A binder at this site must grip a surface that offers few large hydrophobic groups. The target, an Hcp1 family type VI secretion system effector, presents a loop with two acidic side chains flanking a valine, a helix of small and polar residues, and a second loop bearing an arginine. All structures and binding outcomes here are computed predictions, and none has been measured experimentally.

Target sequence: MAFDMHLKFGSGDVEIKGASNHAKHKDQVPIIAWSWGTSNTGNLHTGAGYAAGGKANVKDISITKYVDSCSNALLNACCTGARVDSATLYVTNATGEQSDYVTIELSEGVMITSVSTGGSGGEDRLTENVTLHFGKFKYSFQPQDDKGKKQGGTKDFTFNMQEVKKS

Starting nanobody: QVQLVESGGGLVQPGGSLRLSCAASGFTVSEHHMTWVRQAPGKGPEWIAVIYRLGTVERTDSTKGRFTISRDNAKNTLYLQMTSLKPEDTALYYCAKLKITDDGWRIAYRGPGTQVTVSS

In silico complex, binder last:
């Protein structure tokens, strides 16, 4: 199964416009790769004398993209601390209905925490890695069958790291 | 409603000092990049100084260190301290909130400005 992946930046103190001409993701930032995760320290060894529960750790999102016209704005925002209000990562099936498979919505402020640019003399295009820090996320997953057709409703989870979660 | 209102301008003799103030409402000054710009009659705008969100400042060489940008986060106010004023400093001075672009900076929002006139 092939995916098209895009990062959409919201409004804020930096304009970030990508080069995508995708029908559903025009002007978004095409990305080659992404990684993200959360962890918890966990404590299953009560016999060790500790009763403290685990603590959630939400990593910055890391993306890889080709160097393009928005790279200067990303570097500037990283160096000067400019923020955008939100950003959304879209993972879209490249075939079938071309529907969103995974969506990660970042909100409550998004900062560019690193920009790492590199290249090789044998490569046709330069790439860069960009990391994003954020206050809140919503992870959404659309179940699909083996042919990429939607099955059932969207499943999601939301977590706000800047305030105590309210039930 | 975003609003920037400058004050503290006026007529001053050469060698004098002024402190310009820029009161902001509708947003928090310390969360953004803020700048002072001046525009003399018949000339284009001239950037004077910027204070970045994280607190670092930069200023133009053309004022030779006579002008200092600062902010008071408790009052949500931006300042420009001007000293050793010269007739060529005569201009409309305005504060602005900046936005980063591919080409550098643009003004996202500005105030109406306060007139500074340096004359004997």
């Amino acid at each position: 199964m092939a995916f098209d992946m895009h990062l959409k930046f919201g409004s804020g103190d930096v304009e970030i416009k990508g080069a995508s001409n995708h029908a559903k993701h025009k002007d978004q930032v095409p990305i080659i790769a992404w990684s993200w995760g959360t962890s918890n320290t966990g404590n299953l060894h009560t016999g060790a004398g500790y009763a403290a529960g685990g603590k959630a750790n939400v990593k910055d999102i890391s993306i890889t993209k080709y160097v393009d016209s928005c790279s200067n704005a990303l570097l500037n925002a990283c160096c000067t601390g400019a923020r955008v209000d939100s950003a959304t990562l879209y993972v879209t099936n490249a075939t079938g209905e071309q529907s969103d498979y995974v969506t990660i919505e970042l909100s409550e402020g998004v900062m560019i925490t690193s920009v790492s640019t590199g290249g090789s003399g044998g490569e046709d295009r330069l790439t860069e890695n960009v990391t994003l820090h954020f206050g809140k996320f919503k992870y959404s997953f659309q179940p699909q069958d083996d042919k990429g057709k939607k099955q059932g409703g969207t499943k999601d989870f939301t977590f706000n790291m800047q305030e105590v979660k309210k039930s | 409603q975003v609003q920037l209102v400058e004050s503290g301008g006026g007529l001053v003799q050469p060698g004098g000092s002024l402190r310009l103030s820029c009161a902001a409402s509708g947003f928090t000054v310390s969360e953004h990049h803020m700048t002072w710009v001046r525009q003399a009659p018949g000339k284009g705008p001239e950037w004077i100084a910027v204070i970045y969100r994280l607190g670092t400042v930069e200023r133009t060489d053309s004022t030779k260190g006579r002008f200092t940008i600062s902010r008071d986060n408790a009052k949500n106010t931006l300042y420009l301290q001007m000293t050793s004023l010269k007739p060529e400093d005569t201009a409309l001075y305005y504060c602005a909130k900046l936005k980063i672009t591919d080409d550098g900076w643009r003004i996202a929002y500005r105030g109406p400005g306060t007139q500074v006139t340096v004359s004997s």

Numbering runs sequentially along each chain, without an antibody scheme. At the start, the binder's CDR3 lies along the target's acidic loop, Asp13 to Glu15, while CDR2 covers target Thr80 and Gly81, and CDR1 touches both regions. Each variant is made from the best design so far, the incumbent, and compared with it. All edits are to the binder.

## Variant 1

Ile100Val + Asp102Ser, both in CDR3, is predicted to strengthen binding and becomes the incumbent. Val100 keeps the backbone hydrogen bonds to target Asp13 and Glu15 and still rests against Val14, Ala73 and Asn76, exchanging Ala77 for Ala82. Where the backbone of Asp102 bonded to target Asn72, Ser102 bonds to the backbone of Ser69. The smaller residues may seat the loop better, but their contributions cannot be separated.

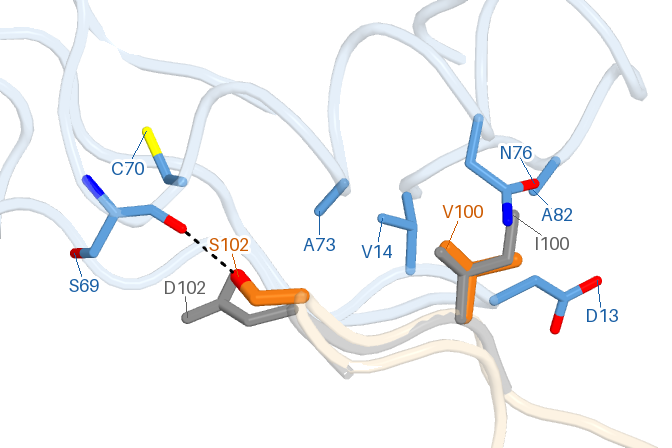
Ile100Val + Asp102Ser near target Val14, Ser69 and Ala73, with old side chains in gray, new ones in orange and target residues in blue. Here and below, any dashes link polar atoms that lie close in one sampled model; only those that persist from model to model count as bonds in the text.

## Variant 2

With Lys99Glu + Val100Ala + Gly104Ala + Arg106Tyr, predicted binding is much weaker, and the incumbent stays. No reliable complex emerges, so only the former contacts can guide interpretation. Glu99 would put a negative charge beside target Asp13 and Glu15, Ala100 offers less surface to Val14, and Tyr106 cannot reproduce the salt bridge to Glu15. Any of these could contribute.

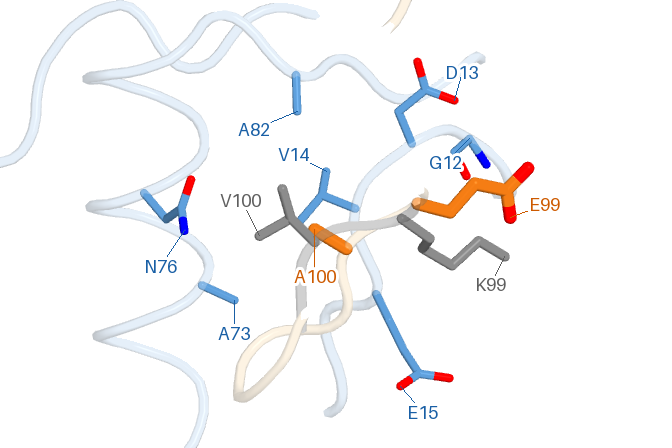
Lys99Glu and Val100Ala, superimposed on the incumbent's pose, beside target Asp13, Val14 and Glu15.

## Variant 3

Tyr52Asn + Arg106Glu is disfavored by the calculation and is dropped. In CDR2, Asn52 touches target Thr80 as the tyrosine did. Position 106 gives up its salt bridge to target Glu15 and makes no lasting contact. Binder Lys99 takes over that bridge but leaves Val14, and a bridge between binder Glu31 and target Arg83 disappears. The cost may lie partly in these indirect changes.

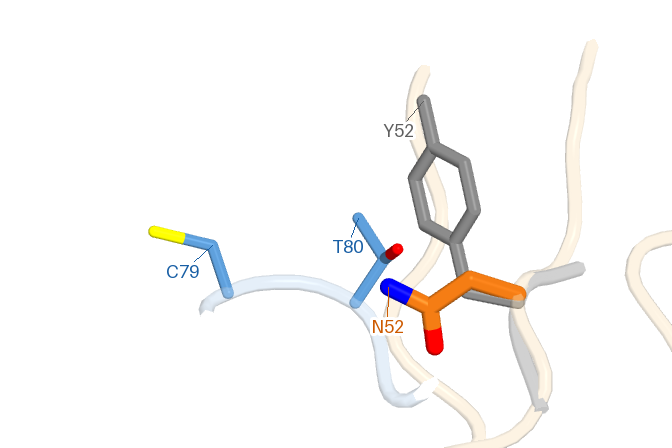
Tyr52Asn beside target Cys79 and Thr80.

## Variant 4

Thr28Ser + Lys99Leu leaves predicted affinity essentially unchanged and is not adopted. Position 28, in CDR1, has no stable target contact with either residue. Leu99 lies against target Asp13, Val14 and Glu15 as lysine did, while binder Val100 loses touch with Ala73. A positive charge at 99 therefore seems dispensable, despite the acidic surroundings.

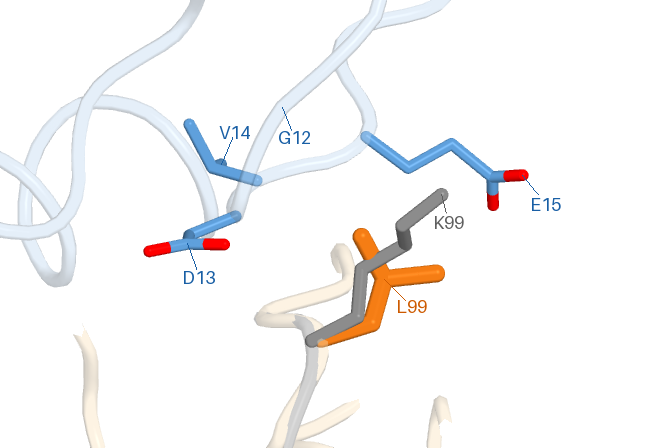
Lys99Leu along target Gly12 to Glu15.

## Variant 5

Predicted affinity decreases sharply with Glu31Gln + Arg53Asp, and the pair is discarded. The binder can no longer be placed with confidence. In the incumbent, Glu31 pairs with target Arg83, while Arg53 of CDR2 bonds to the backbone of Gly81 and lies against Arg83 despite their shared charge. Aspartate looks complementary, but it may be too short to keep those contacts, and neutralizing Glu31 removes a salt bridge as well.

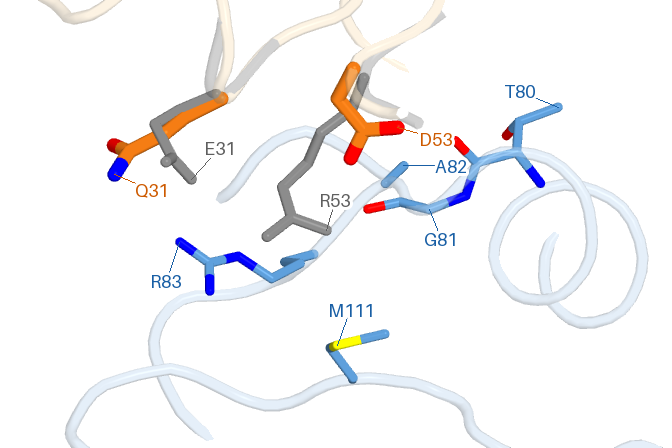
Glu31Gln + Arg53Asp, overlaid on the incumbent's pose, near target Gly81, Arg83 and Met111.

## Variant 6

His33Asn + Ser102Asn + Trp105Asn + Arg106Asp is predicted to boost binding, and all four edits are carried forward. In CDR1, Asn33 keeps the hydrogen bond to target Thr80 but sheds the histidine's packing. Asn102 moves its hydrogen bond from the backbone of target Ser69 to that of Lys17 and settles against Ser69 and Cys70. Asn105 bonds to target Asn76, which the tryptophan only grazed.

Asp106 has no persistent partner, and the salt bridge to target Glu15 passes to binder Lys99, which leaves Val14. Binder Arg53 gains a backbone bond to Thr80. Compact amides, able to donate and accept hydrogen bonds, plausibly suit this polar surface, although no single edit can be credited.

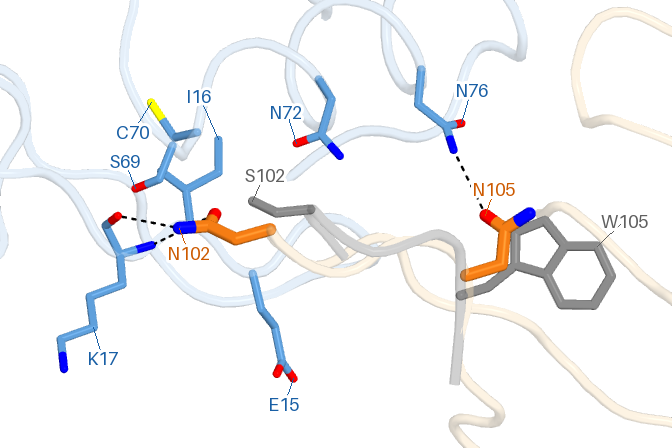
Ser102Asn and Trp105Asn with target Lys17, Ser69, Cys70 and Asn76.

## Variant 7

The calculation strongly disfavors Leu54Gln + Gly104Leu, so the incumbent stands. The variant has no dependable bound model. Leu54 had covered target Thr80 and Gly81, a role that polar glutamine may fill poorly. Gly104 had no stable contact, but glycine may permit a CDR3 conformation that leucine resists.

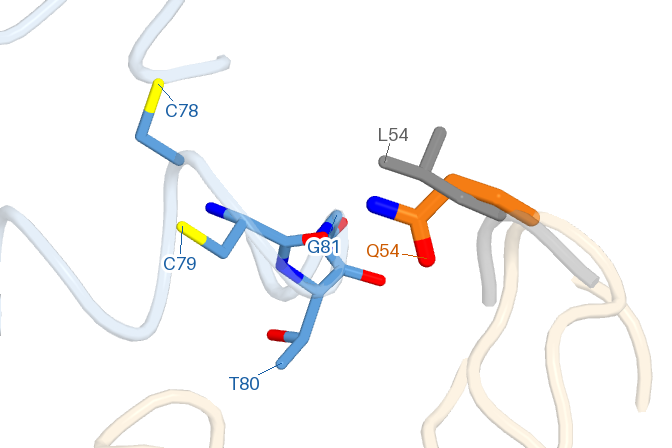
Leu54Gln, placed on the incumbent's pose, beside target Cys78 to Gly81.

## Variant 8

Arg53Tyr + Asn102Ser is predicted to diminish binding greatly and is set aside. Its position on the target is uncertain. The edits replace both the arginine lying against target Gly81 and the asparagine reaching Lys17, Ser69 and Cys70. Because an earlier incumbent accommodated Ser102, suspicion falls more on Tyr53, though it is not tested alone.

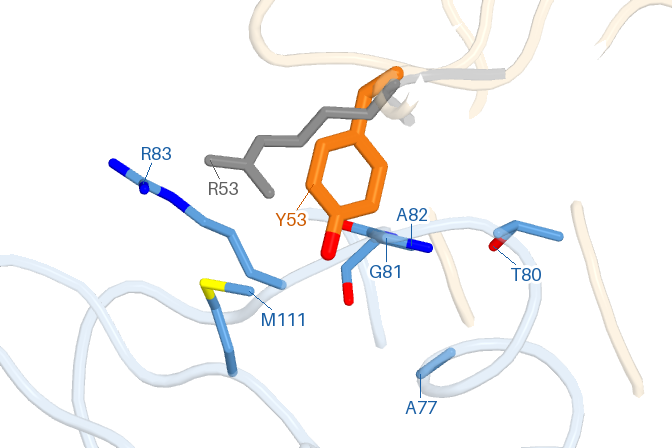
Arg53Tyr, superimposed on the incumbent's pose, near target Thr80, Gly81 and Arg83.

## Variant 9

For Val100Trp + Asn102Tyr, predicted binding is weaker, and neither edit is kept. Trp100 preserves the valine's contacts and adds target Asn72. Tyr102 still bonds to target Lys17 and touches Cys70, trading Ser69 for Glu15 and Ala73. However, binder Lys99 loses its packing and salt bridge with Glu15, and binder Asn105 loses its bond to Asn76. The large rings appear to gain contact at their neighbors' expense.

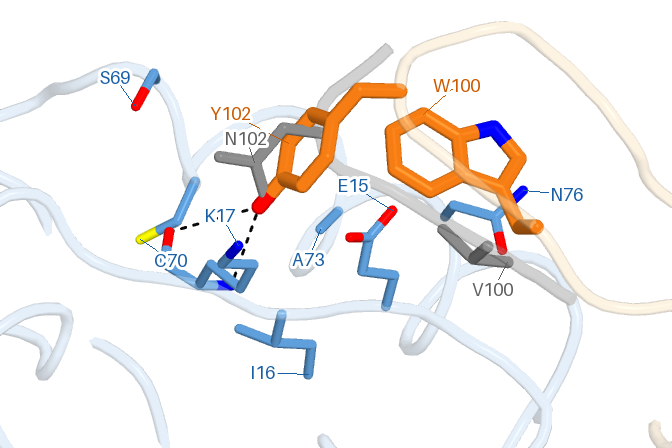
Val100Trp + Asn102Tyr among target Glu15, Lys17, Cys70, Ala73 and Asn76.

## Variant 10

Tyr52Ala + Leu54Ile makes little difference to predicted binding, and the incumbent is retained. Ala52 still touches target Thr80, and Ile54 keeps the backbone bond and packing there while losing Gly81. The aromatic ring at 52 thus seems unnecessary, at least alongside Ile54.

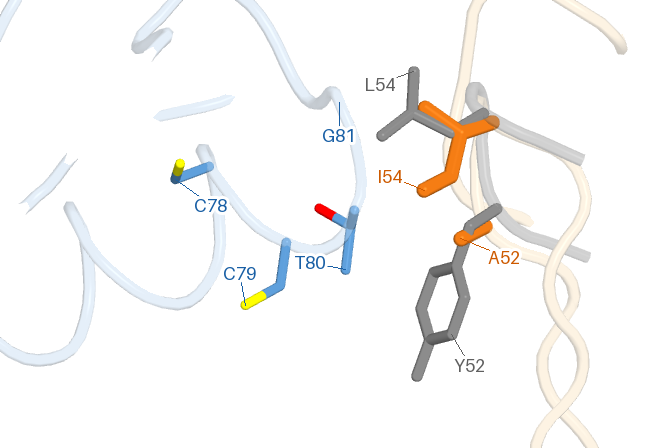
Tyr52Ala + Leu54Ile beside target Cys78 to Gly81.

## Variant 11

Tyr52Lys + Thr101Gln is predicted to weaken binding substantially and is rejected. No well-defined complex results. Tyr52 had rested on target Thr80, and Thr101 only brushed Glu15 and Ala73. These modest contacts do not explain so large a loss.

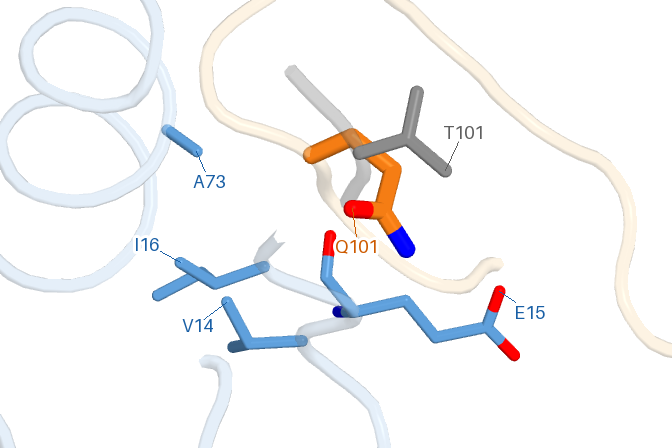
Thr101Gln, overlaid on the incumbent's pose, near target Val14, Glu15, Ile16 and Ala73.

## Variant 12

With Lys99Asp + Val100Ser, predicted affinity decreases steeply, leaving the incumbent in place. The bound arrangement is unresolved. Asp99 would replace the salt bridge to target Glu15 with likely repulsion, and Ser100 would put a hydroxyl where valine met Val14 and Ala73. As in variant 2, an acid at 99 accompanies a smaller residue at 100, so the two effects remain entangled.

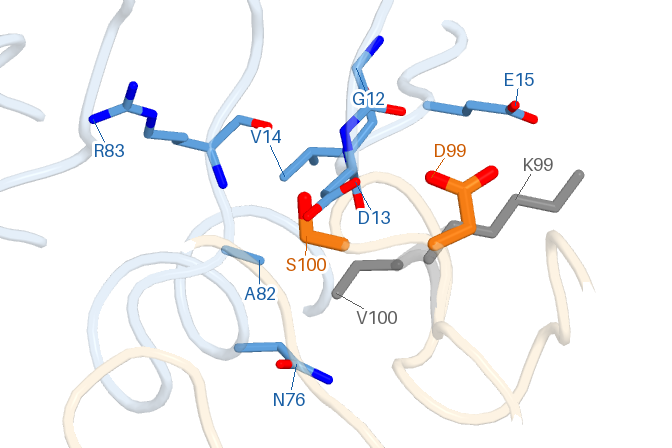
Lys99Asp + Val100Ser, placed on the incumbent's pose, near target Asp13, Val14, Glu15 and Asn76.

## Variant 13

Predicted affinity increases with Leu98Ile + Lys99Leu, which becomes the incumbent. Position 98 only grazes target Asp13, before and after. Leu99 forfeits the salt bridge to target Glu15 but adds Val14 to its packing against Asp13 and Glu15. Nonpolar contact may be worth more here than an ion pair. Yet Lys99Leu brought no gain in variant 4, so Ile98 or the other differences between those designs may matter.

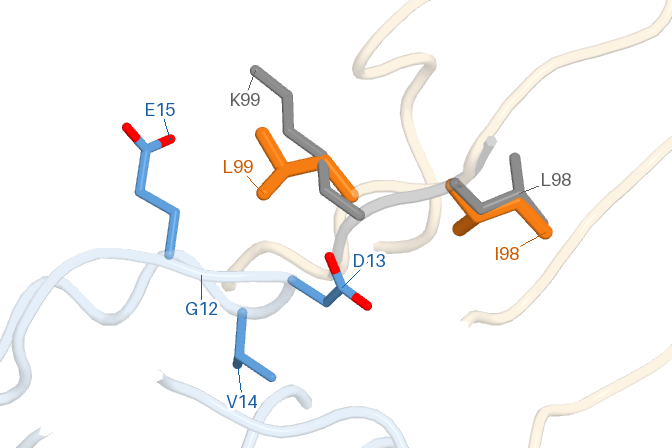
Leu98Ile + Lys99Leu along target Gly12 to Glu15.

## Variant 14

Arg53Leu + Ile98Tyr is heavily disfavored by the calculation and is not retained. Leu53 still touches target Gly81 and Arg83 and removes the close approach of two positive charges. However, binder positions 53 and 54 both lose their backbone bonds to Thr80, and binder Glu31 loses its bridge to Arg83. Tyr98 remains in marginal contact with target Asp13. Arginine may help hold CDR2 in register, although disruption by the bulkier Tyr98 cannot be excluded.

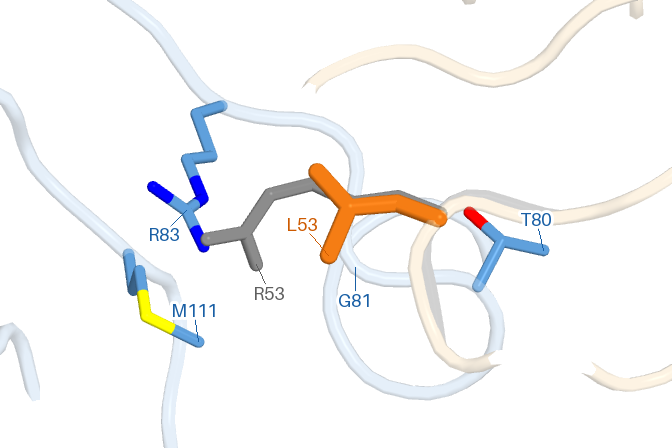
Arg53Leu with target Thr80, Gly81, Arg83 and Met111.

## Variant 15

Val100Ile + Asn105Tyr is predicted to diminish binding, and the incumbent remains. Ile100 has the same partners as valine, and Tyr105 keeps the hydrogen bond to target Asn76 while adding packing there. Binder Leu99 loses contact with Glu15, which could reflect crowding, but the contacts offer little further explanation.

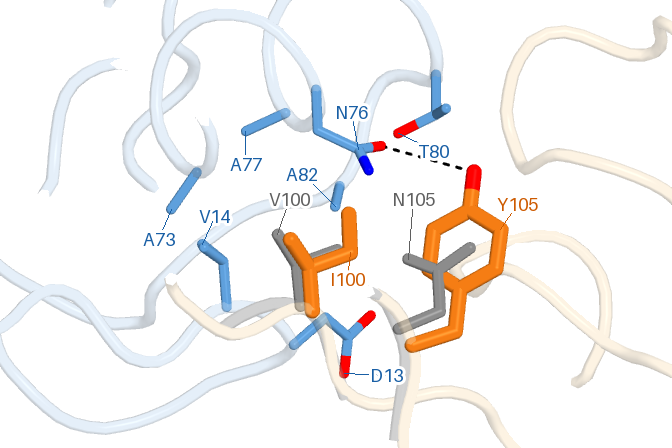
Val100Ile + Asn105Tyr near target Val14, Ala73 and Asn76.

## The resulting design

The best design is variant 13, which accumulates His33Asn + Leu98Ile + Lys99Leu + Ile100Val + Asp102Asn + Trp105Asn + Arg106Asp. Its predicted binding is much stronger than that of the starting nanobody, and its interface is modelled with confidence.

Final sequence: QVQLVESGGGLVQPGGSLRLSCAASGFTVSEHNMTWVRQAPGKGPEWIAVIYRLGTVERTDSTKGRFTISRDNAKNTLYLQMTSLKPEDTALYYCAKILVTNDGNDIAYRGPGTQVTVSS

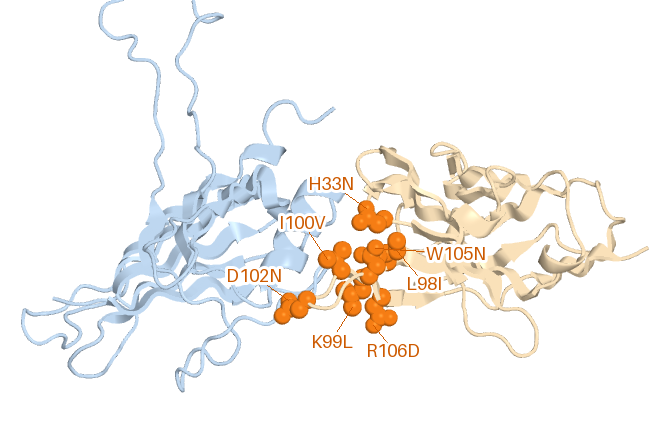
The whole final complex, with the target in pale blue, the binder in pale orange and side chains that differ from the start as orange spheres.

Because edits always came in groups, preferences at single positions are inferences. In CDR3, the predictions favor aliphatic residues along the target's acidic loop: leucine at 99, where lysine is also tolerated, and valine at 100, whose backbone pairs with target Asp13 and Glu15. Binder His32 and Lys97 also engage Asp13 in the final model. Asparagines at 33, 102 and 105 supply hydrogen bonds to target Thr80, Lys17 and Asn76, respectively.

Around target Thr80 to Arg83, the predictions favor glutamate at binder position 31, arginine at 53 despite the nearby like charge, and leucine or isoleucine at 54, while 52 can be tyrosine or alanine. They disfavor designs that replace Arg53, put an acid at 99, shrink or enlarge Val100, add aromatic bulk at 102 or 105, or give up Gly104.